The target was the EexN family lipoprotein from Salmonella enterica.

Target sequence: MLNNEKNKHYYTHLFFCIGITGCEDKTSVDWYVNHHNEMISKYTKCLLAKSWDDITCQNARSAINLEADKPDVRNGVIEARRQVMNRAMKGGDL

Starting minibinder sequence: SEEEITREIIRILSPIQSHLFDAIFDLAERIMELEASDEDNGEEIRKLKRKLRIVERMLKDVLKAAREVAQ

Folding the sequences together gives this model.
Amino acid sequence: MLNNEKNKHYYTHLFFCIGITGCEDKTSVDWYVNHHNEMISKYTKCLLAKSWDDITCQNARSAINLEADKPDVRNGVIEARRQVMNRAMKGGDL
Amino acid sequence: SEEEITREIIRILSPIQSHLFDAIFDLAERIMELEASDEDNGEEIRKLKRKLRIVERMLKDVLKAAREVAQ
């Protein structure tokens, strides 16, 4: 078992699933690169929430950059931006 | 006519709205890129967040004006 100090350091921005339970981190860059629908959905939520300092939002954005040459990713970003814009135009918060 | 003037004002406001949205999205994406970096980008991030807040306020005012003109 990792000591408490080492666990605290690993958990400040990431649950260390591999070293503990072998669980799947569905918010990592590698995971999002392989799950485009979830990546775009997360990105959309991040734009709506304005959660720029959230590591999972940063991971989704990084994965989008790595996959930017793929049509479904490009179209997904366009759709995400449109959803945020439409919500703002209906009197929602930016 | 009044309807024609209203349409012209909305036609002028539409590209302004589009540009402000694009700026907001570009600023947000740049902030997230800098946050993901291992480098110390605190000052640059603070500057971008300030600019983002200014553009958001401008967009809010433009959207309000567009709704009022269309009444």
């Amino acid at each position: 078992m990792l000591n408490n100090e080492k666990n605290k350091h690993y958990y400040t921005h990431l649950f260390f699933c591999i070293g503990i339970t072998g669980c799947e981190d569905k918010t990592s860059v590698d995971w999002y690169v392989n799950h485009h629908n979830e990546m775009i959905s997360k990105y959309t939520k991040c734009l709506l929430a304005k959660s720029w300092d959230d590591i999972t939002c940063q991971n989704a954005r990084s994965a989008i950059n790595l996959e930017a040459d793929k049509p479904d990713v490009r179209n997904g970003v366009i759709e995400a931006r449109r959803q945020v814009m439409n919500r703002a135009m209906k009197g929602g918060d930016l | 006519s009044e309807e024609e003037i209203t349409r012209e004002i909305i036609r002028i406001l539409s590209p302004i709205q589009s540009h402000l949205f694009d700026a907001i999205f570009d600023l947000a994406e740049r902030i997230m890129e800098l946050e993901a970096s291992d480098e110390d980008n605190g000052e640059e991030i603070r500057k971008l967040k300030r600019k983002l807040r200014i553009v958001e306020r401008m967009l809010k005012d433009v959207l309000k004006a567009a709704r009022e003109v269309a009444q």

All structures, and every gain, loss or lack of change described here, were computed rather than measured.

## Design 1

The binder swap Leu63Ile left predicted binding unchanged. Leu63, on helix 2, had packed against target Ala88 and Met89, whereas isoleucine retained only Met89. Elsewhere, binder Gln17 reached target Met89, binder Arg67 hydrogen-bonded to that residue's backbone, and binder Ala36 packed against target Gln58. Binder Glu33 lost its hydrogen bond to target Asn65. These shifts may have offset one another, and the starting design remained the incumbent.

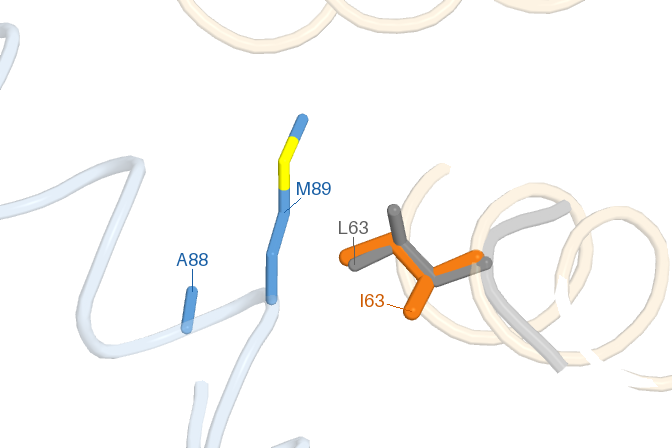
Leu63Ile beside target Ala88 and Met89, with the old side chain in gray, the new one in orange and target residues in blue. Here and below, any dashes link polar atoms that lie close in one sampled model; a bond that most other predictions lack is treated as absent in the text.

## Design 2

Lys49Ile was strongly disfavored by the calculation, and the binder could no longer be placed reliably on the target. Lys49, on helix 2, had made no persistent target contact, so no lost contact explained the result. Its charge or flexibility may have mattered. The swap was dropped.

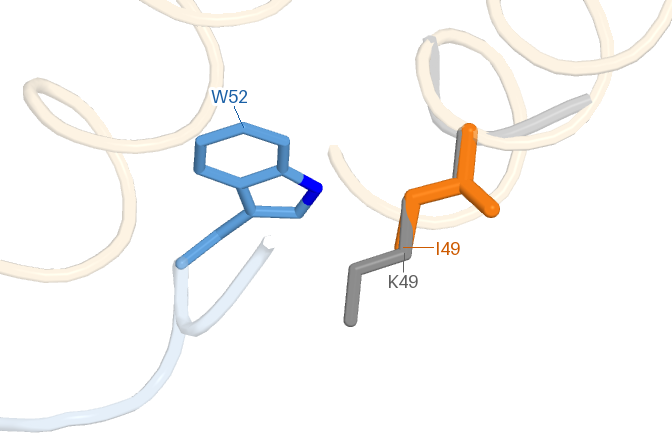
Lys49Ile near target Trp52, with the variant laid onto the earlier design's pose.

## Design 3

His19Ser + Leu63Ile came out about level with the incumbent in the prediction and was not retained. Neither residue at position 19, on helix 1, engaged the target consistently. Ile63 again kept target Met89 and lost Ala88, while binder Arg67 again gained a hydrogen bond to the Met89 backbone.

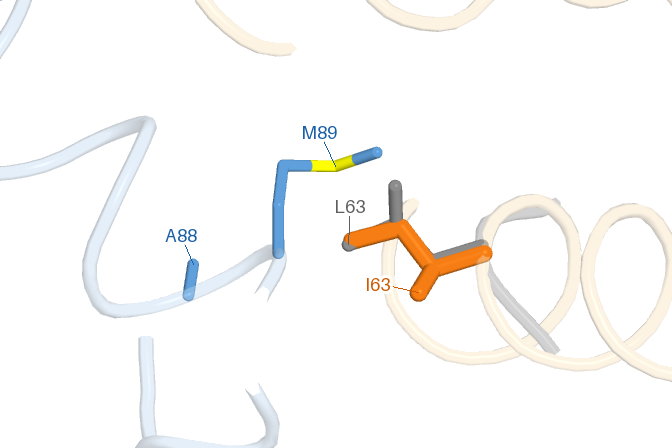
Leu63Ile with target Ala88 and Met89.

## Design 4

With Phe25Gln + Ala28Trp, predicted binding was greatly reduced, and the incumbent stayed. On helix 1, Phe25 had packed against target Leu47, Arg81 and Val84, and Ala28 against target Trp52. The variant had no dependable binding geometry. Polar glutamine may have been a poor substitute for the aromatic ring, and tryptophan may have been too large for the space beside target Trp52, but the two effects could not be separated.

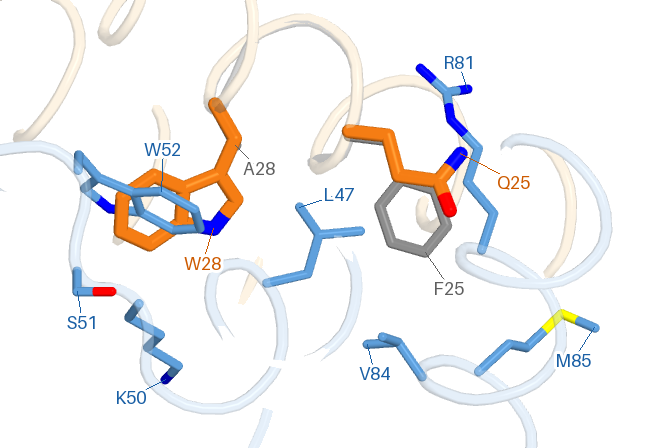
Phe25Gln + Ala28Trp laid onto the earlier design's pose, with target residues including Leu47, Trp52, Arg81 and Val84.

## Design 5

Ile31Thr was probably inferior by the score and was not adopted. Both side chains packed against target Trp52 from helix 1. Threonine is smaller and carries a hydroxyl group, so it may have offered the indole ring a poorer hydrophobic surface.

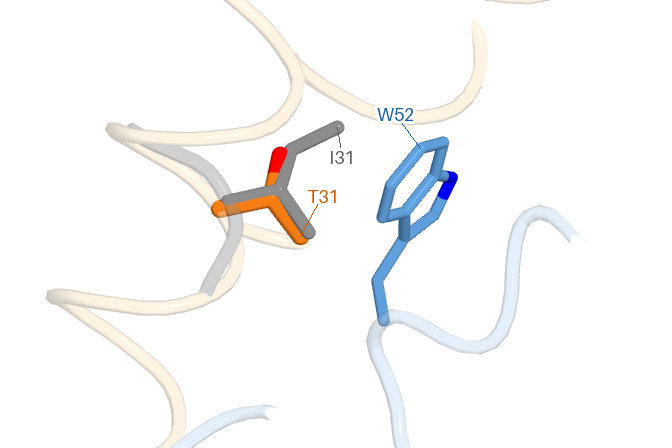
Ile31Thr against target Trp52.

## Design 6

Lys49Ser + Glu56Ala came out far behind in the prediction and was discarded. Binder Glu56, on helix 2, had formed a salt bridge with target Lys50, which alanine cannot make, while binder Lys49 had lacked a regular partner. The variant's placement was uncertain. Because replacing Lys49 alone had already been very costly, the decline could not be assigned to the missing salt bridge.

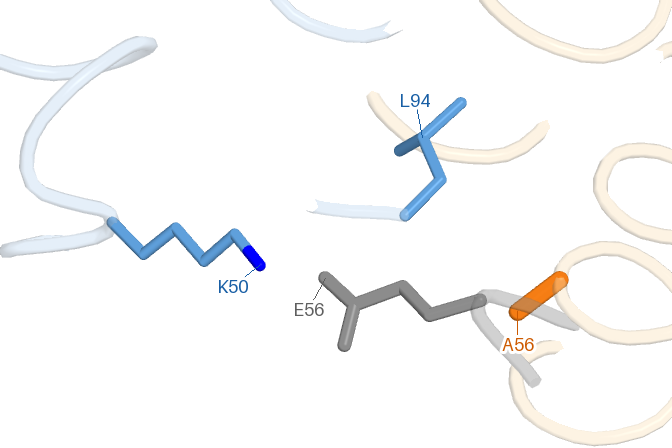
Glu56Ala with target Lys50 and Leu94.

## Design 7

Phe25Ala sharply reduced predicted binding, leaving the incumbent in place. The swap removed the ring that had rested on target Leu47, Arg81 and Val84, and no credible complex emerged. As a lone swap, it showed that the prediction depended on this side chain, presumably because a methyl group could not cover the same largely hydrophobic patch.

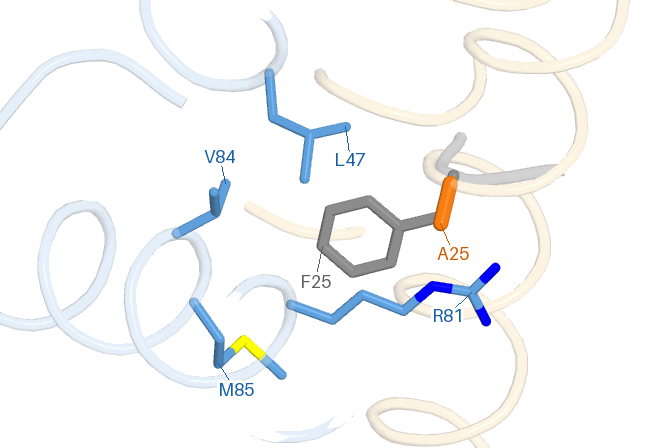
Phe25Ala with target Leu47, Arg81, Val84 and Met85.

## Design 8

The calculation heavily disfavored Ala28Leu + Ala36His, and neither swap was kept. Binder Ala28 had sat against target Trp52, while binder Ala36, further along helix 1, had only grazed target Gln58 and Ser62. With both enlarged, the binding geometry became unreliable. Crowding at either site was plausible. As in design 4, a larger residue at position 28 accompanied a steep decline, but again alongside another swap.

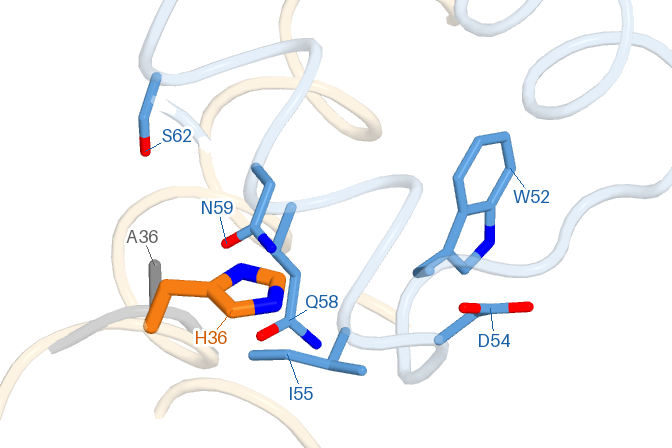
Ala36His laid onto the earlier design's pose, with target residues including Trp52, Gln58 and Ser62.

## Design 9

Predicted binding was essentially unchanged by Ala36Gly, so the incumbent stood. Glycine kept a marginal contact with target Gln58 but none with Ser62, and binder Glu33 lost its hydrogen bond to target Asn65. The alanine methyl group appeared to contribute little.

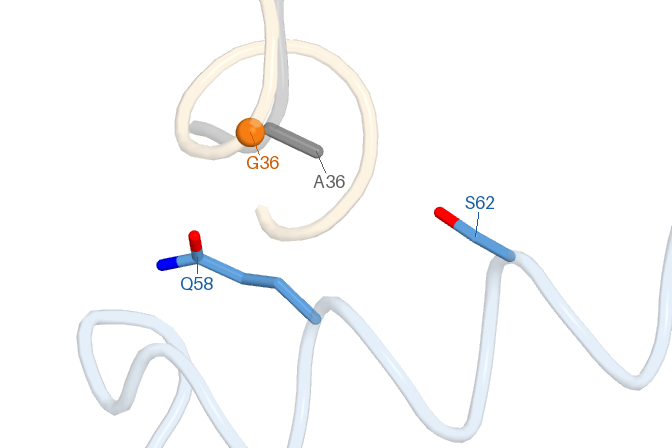
Ala36Gly near target Gln58 and Ser62.

## Design 10

Glu33Asp + Arg46Ala greatly improved predicted binding and became the incumbent. Binder Glu33, on helix 1, had hydrogen-bonded to target Asn65. Aspartate preserved that bond and also packed against target Arg61, forming a salt bridge with it. Position 46, on helix 2, had no lasting target contact before or after, and binder Leu63 lost its packing on target Met89.

The shorter acid may have placed its carboxylate better for target Arg61. However, neither swap was tested alone, and removing the positive charge of binder Arg46 could also have contributed.

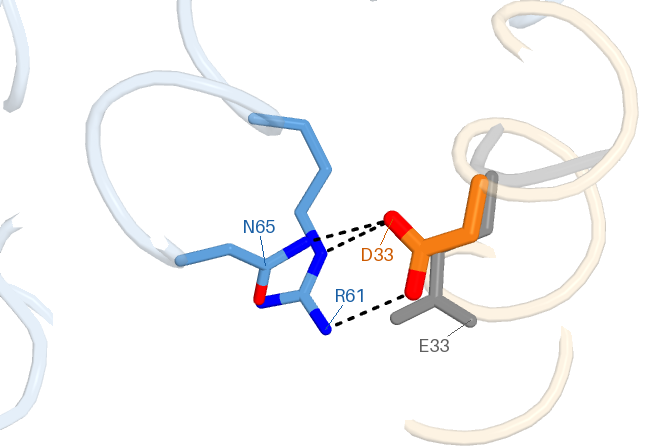
Glu33Asp with target Arg61 and Asn65.

## Design 11

Glu29Asp was superior by the score and joined the preceding pair of swaps in a new incumbent. Like glutamate, aspartate at this helix 1 position hydrogen-bonded to target Tyr43, packed against Tyr43 and Arg61, and formed salt bridges with Arg61 and Arg81. Binder Met32 gained packing on target Tyr43, while binder Phe25 lost a contact with target Met85.

Since the acid's partners were the same, they did not explain the gain. A shorter, less flexible side chain may have held the same network more economically, or let Met32 settle closer.

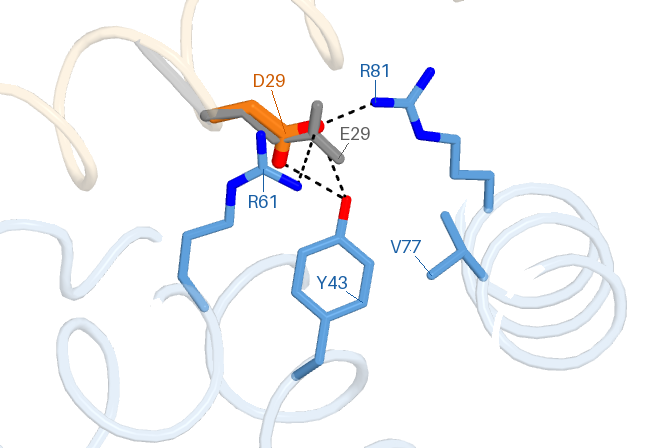
Glu29Asp among target Tyr43, Arg61, Val77 and Arg81.

## Design 12

Phe25Leu + Met32Phe fell behind the incumbent in the prediction and was set aside. Leu25 kept target Leu47 and Arg81 but no longer reached Val84. At position 32, also on helix 1, phenylalanine kept target Trp52, Cys57 and Arg61, gained Cys46 and Ser51, and lost Tyr43.

The surrounding interface shifted too. Binder Phe21 traded target Ala88 and Met89 for Val84, and binder Glu35 and Lys49 came to rest on target Trp52. Lys49 lost a salt bridge that it made with target Asp53 in the incumbent. Either the smaller residue at 25 or the rigid ring at 32 could have disturbed the fit.

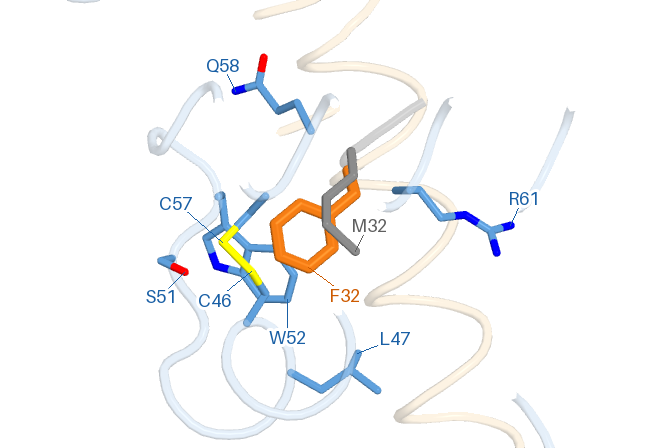
Met32Phe with target residues including Cys46, Ser51, Trp52, Cys57 and Arg61.

## Design 13

Phe25Gln + Glu35Pro was far inferior by the score and was not carried forward. Its position on the target was poorly defined. The aromatic ring that had covered target Leu47, Arg81 and Val84 was again absent. Binder Glu35 had packed against target Gln58, close to the similarly charged Asp53. Proline removed that charge but may have distorted helix 1. Given design 7, the loss of Phe25 could have been sufficient.

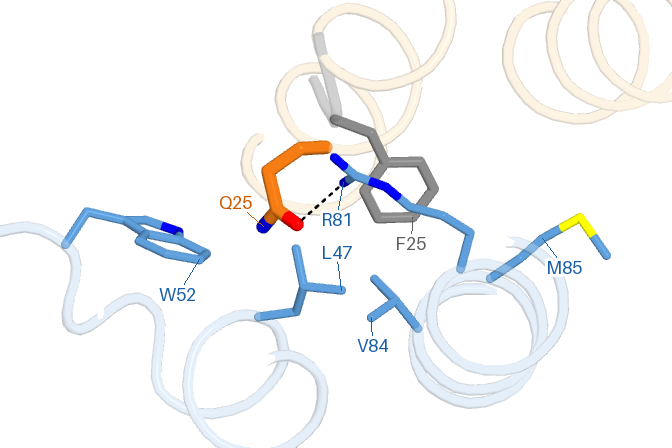
Phe25Gln with target Leu47, Trp52, Arg81, Val84 and Met85.

## Design 14

Lys47Glu made no appreciable difference to predicted binding, and the incumbent was kept. This helix 2 position had no sustained target contact with either charge. Its tolerance contrasted with the sensitivity of nearby binder Lys49.

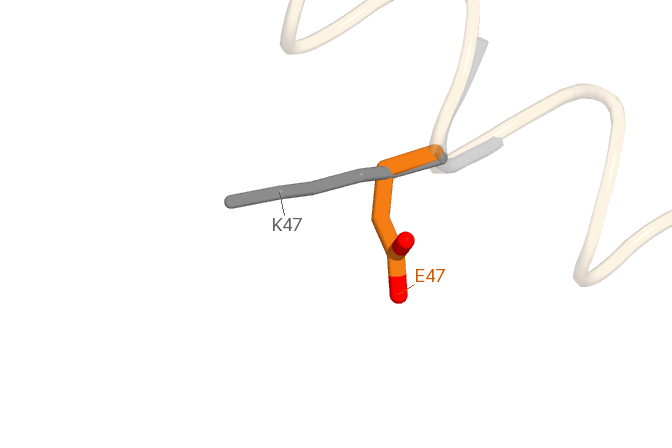
Lys47Glu, with no target residue close enough to be drawn.

## Design 15

The calculation was neutral toward Glu35Gly, which was not adopted. Glycine removed the negative charge near target Asp53 but reduced the packing on target Gln58 to a faint touch. Relief of repulsion may have balanced the lost packing, or neither may have mattered much.

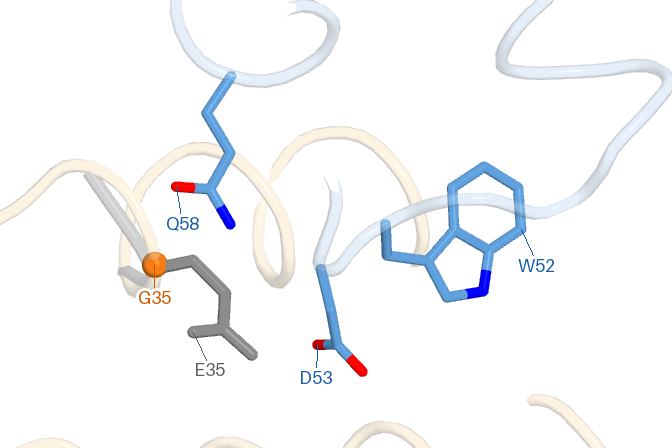
Glu35Gly with target Trp52, Asp53 and Gln58.

## Design 16

Arg67Lys scored about the same as the incumbent and did not replace it. Near the end of helix 2, arginine had brushed target Met89, and lysine instead brushed target Gly92. The swap preserved the charge and exchanged one peripheral contact for another, consistent with a minor role.

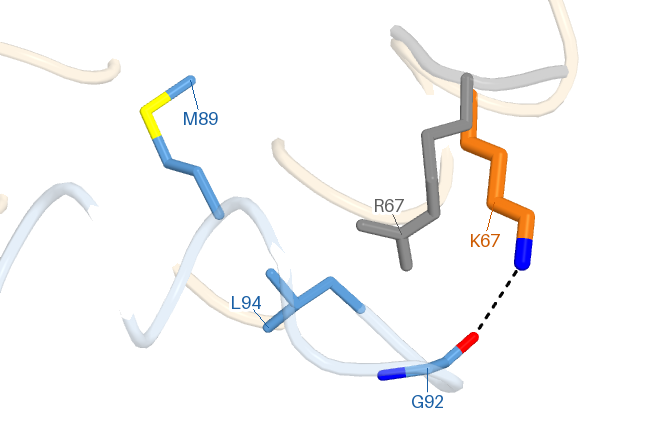
Arg67Lys near target Met89, Gly92 and Leu94.

## Design 17

Ala23Thr + Leu63Ile left predicted binding much as it was, and the incumbent remained. Position 23, on helix 1, had no stable target contact in either form. Leucine and isoleucine at position 63 both packed against target Met89, again suggesting that either aliphatic shape fitted there.

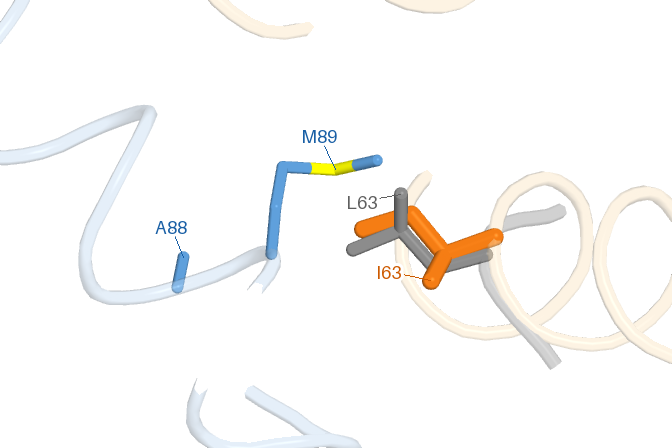
Leu63Ile alongside target Ala88 and Met89.

## Final design and target preferences

The best design overall was design 11, carrying Glu29Asp + Glu33Asp + Arg46Ala. It came out far ahead of the starting design in the prediction, and its interface was modelled with confidence.

Final sequence: SEEEITREIIRILSPIQSHLFDAIFDLADRIMDLEASDEDNGEEIAKLKRKLRIVERMLKDVLKAAREVAQ

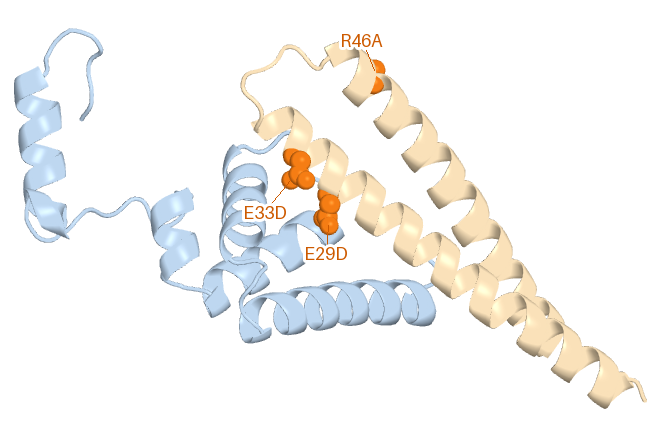
The whole final complex, with the target in pale blue, the binder in pale orange and side chains that differ from the start as orange spheres.

The predictions favored short acidic side chains on helix 1, facing the target's arginines. Binder Asp29 engaged target Tyr43, Arg61 and Arg81, and binder Asp33 engaged target Arg61 and Asn65, although its benefit was seen only together with Arg46Ala. Binder Asp26, which was never varied, also paired with target Arg81.

The calculation also favored a large hydrophobic residue at binder position 25, over target Leu47, Arg81 and Val84. Every design lacking Phe25 fell behind. Target Trp52 was covered by binder Ala28, Ile31, Met32 and Leu52. Here the results supported keeping 28 small, 31 nonpolar and 32 flexible, though the evidence was tentative or came from paired swaps. Binder Phe21 and Leu59, both untested, supplied further hydrophobic packing, on target Met85, Ala88 and Met89 and on target Leu94, respectively.

On helix 2, the predictions favored keeping Lys49, which paired with target Asp53 in the final model. Binder Glu56 paired with target Lys50, but its contribution was not isolated. The swaps at positions 19, 23, 47, 63 and 67 were tolerated, as was glycine at 35 or 36. The predictions argued most clearly against stripping the side chain of Phe25 or replacing Lys49, and less directly against added bulk at 28 or 36 and proline at 35.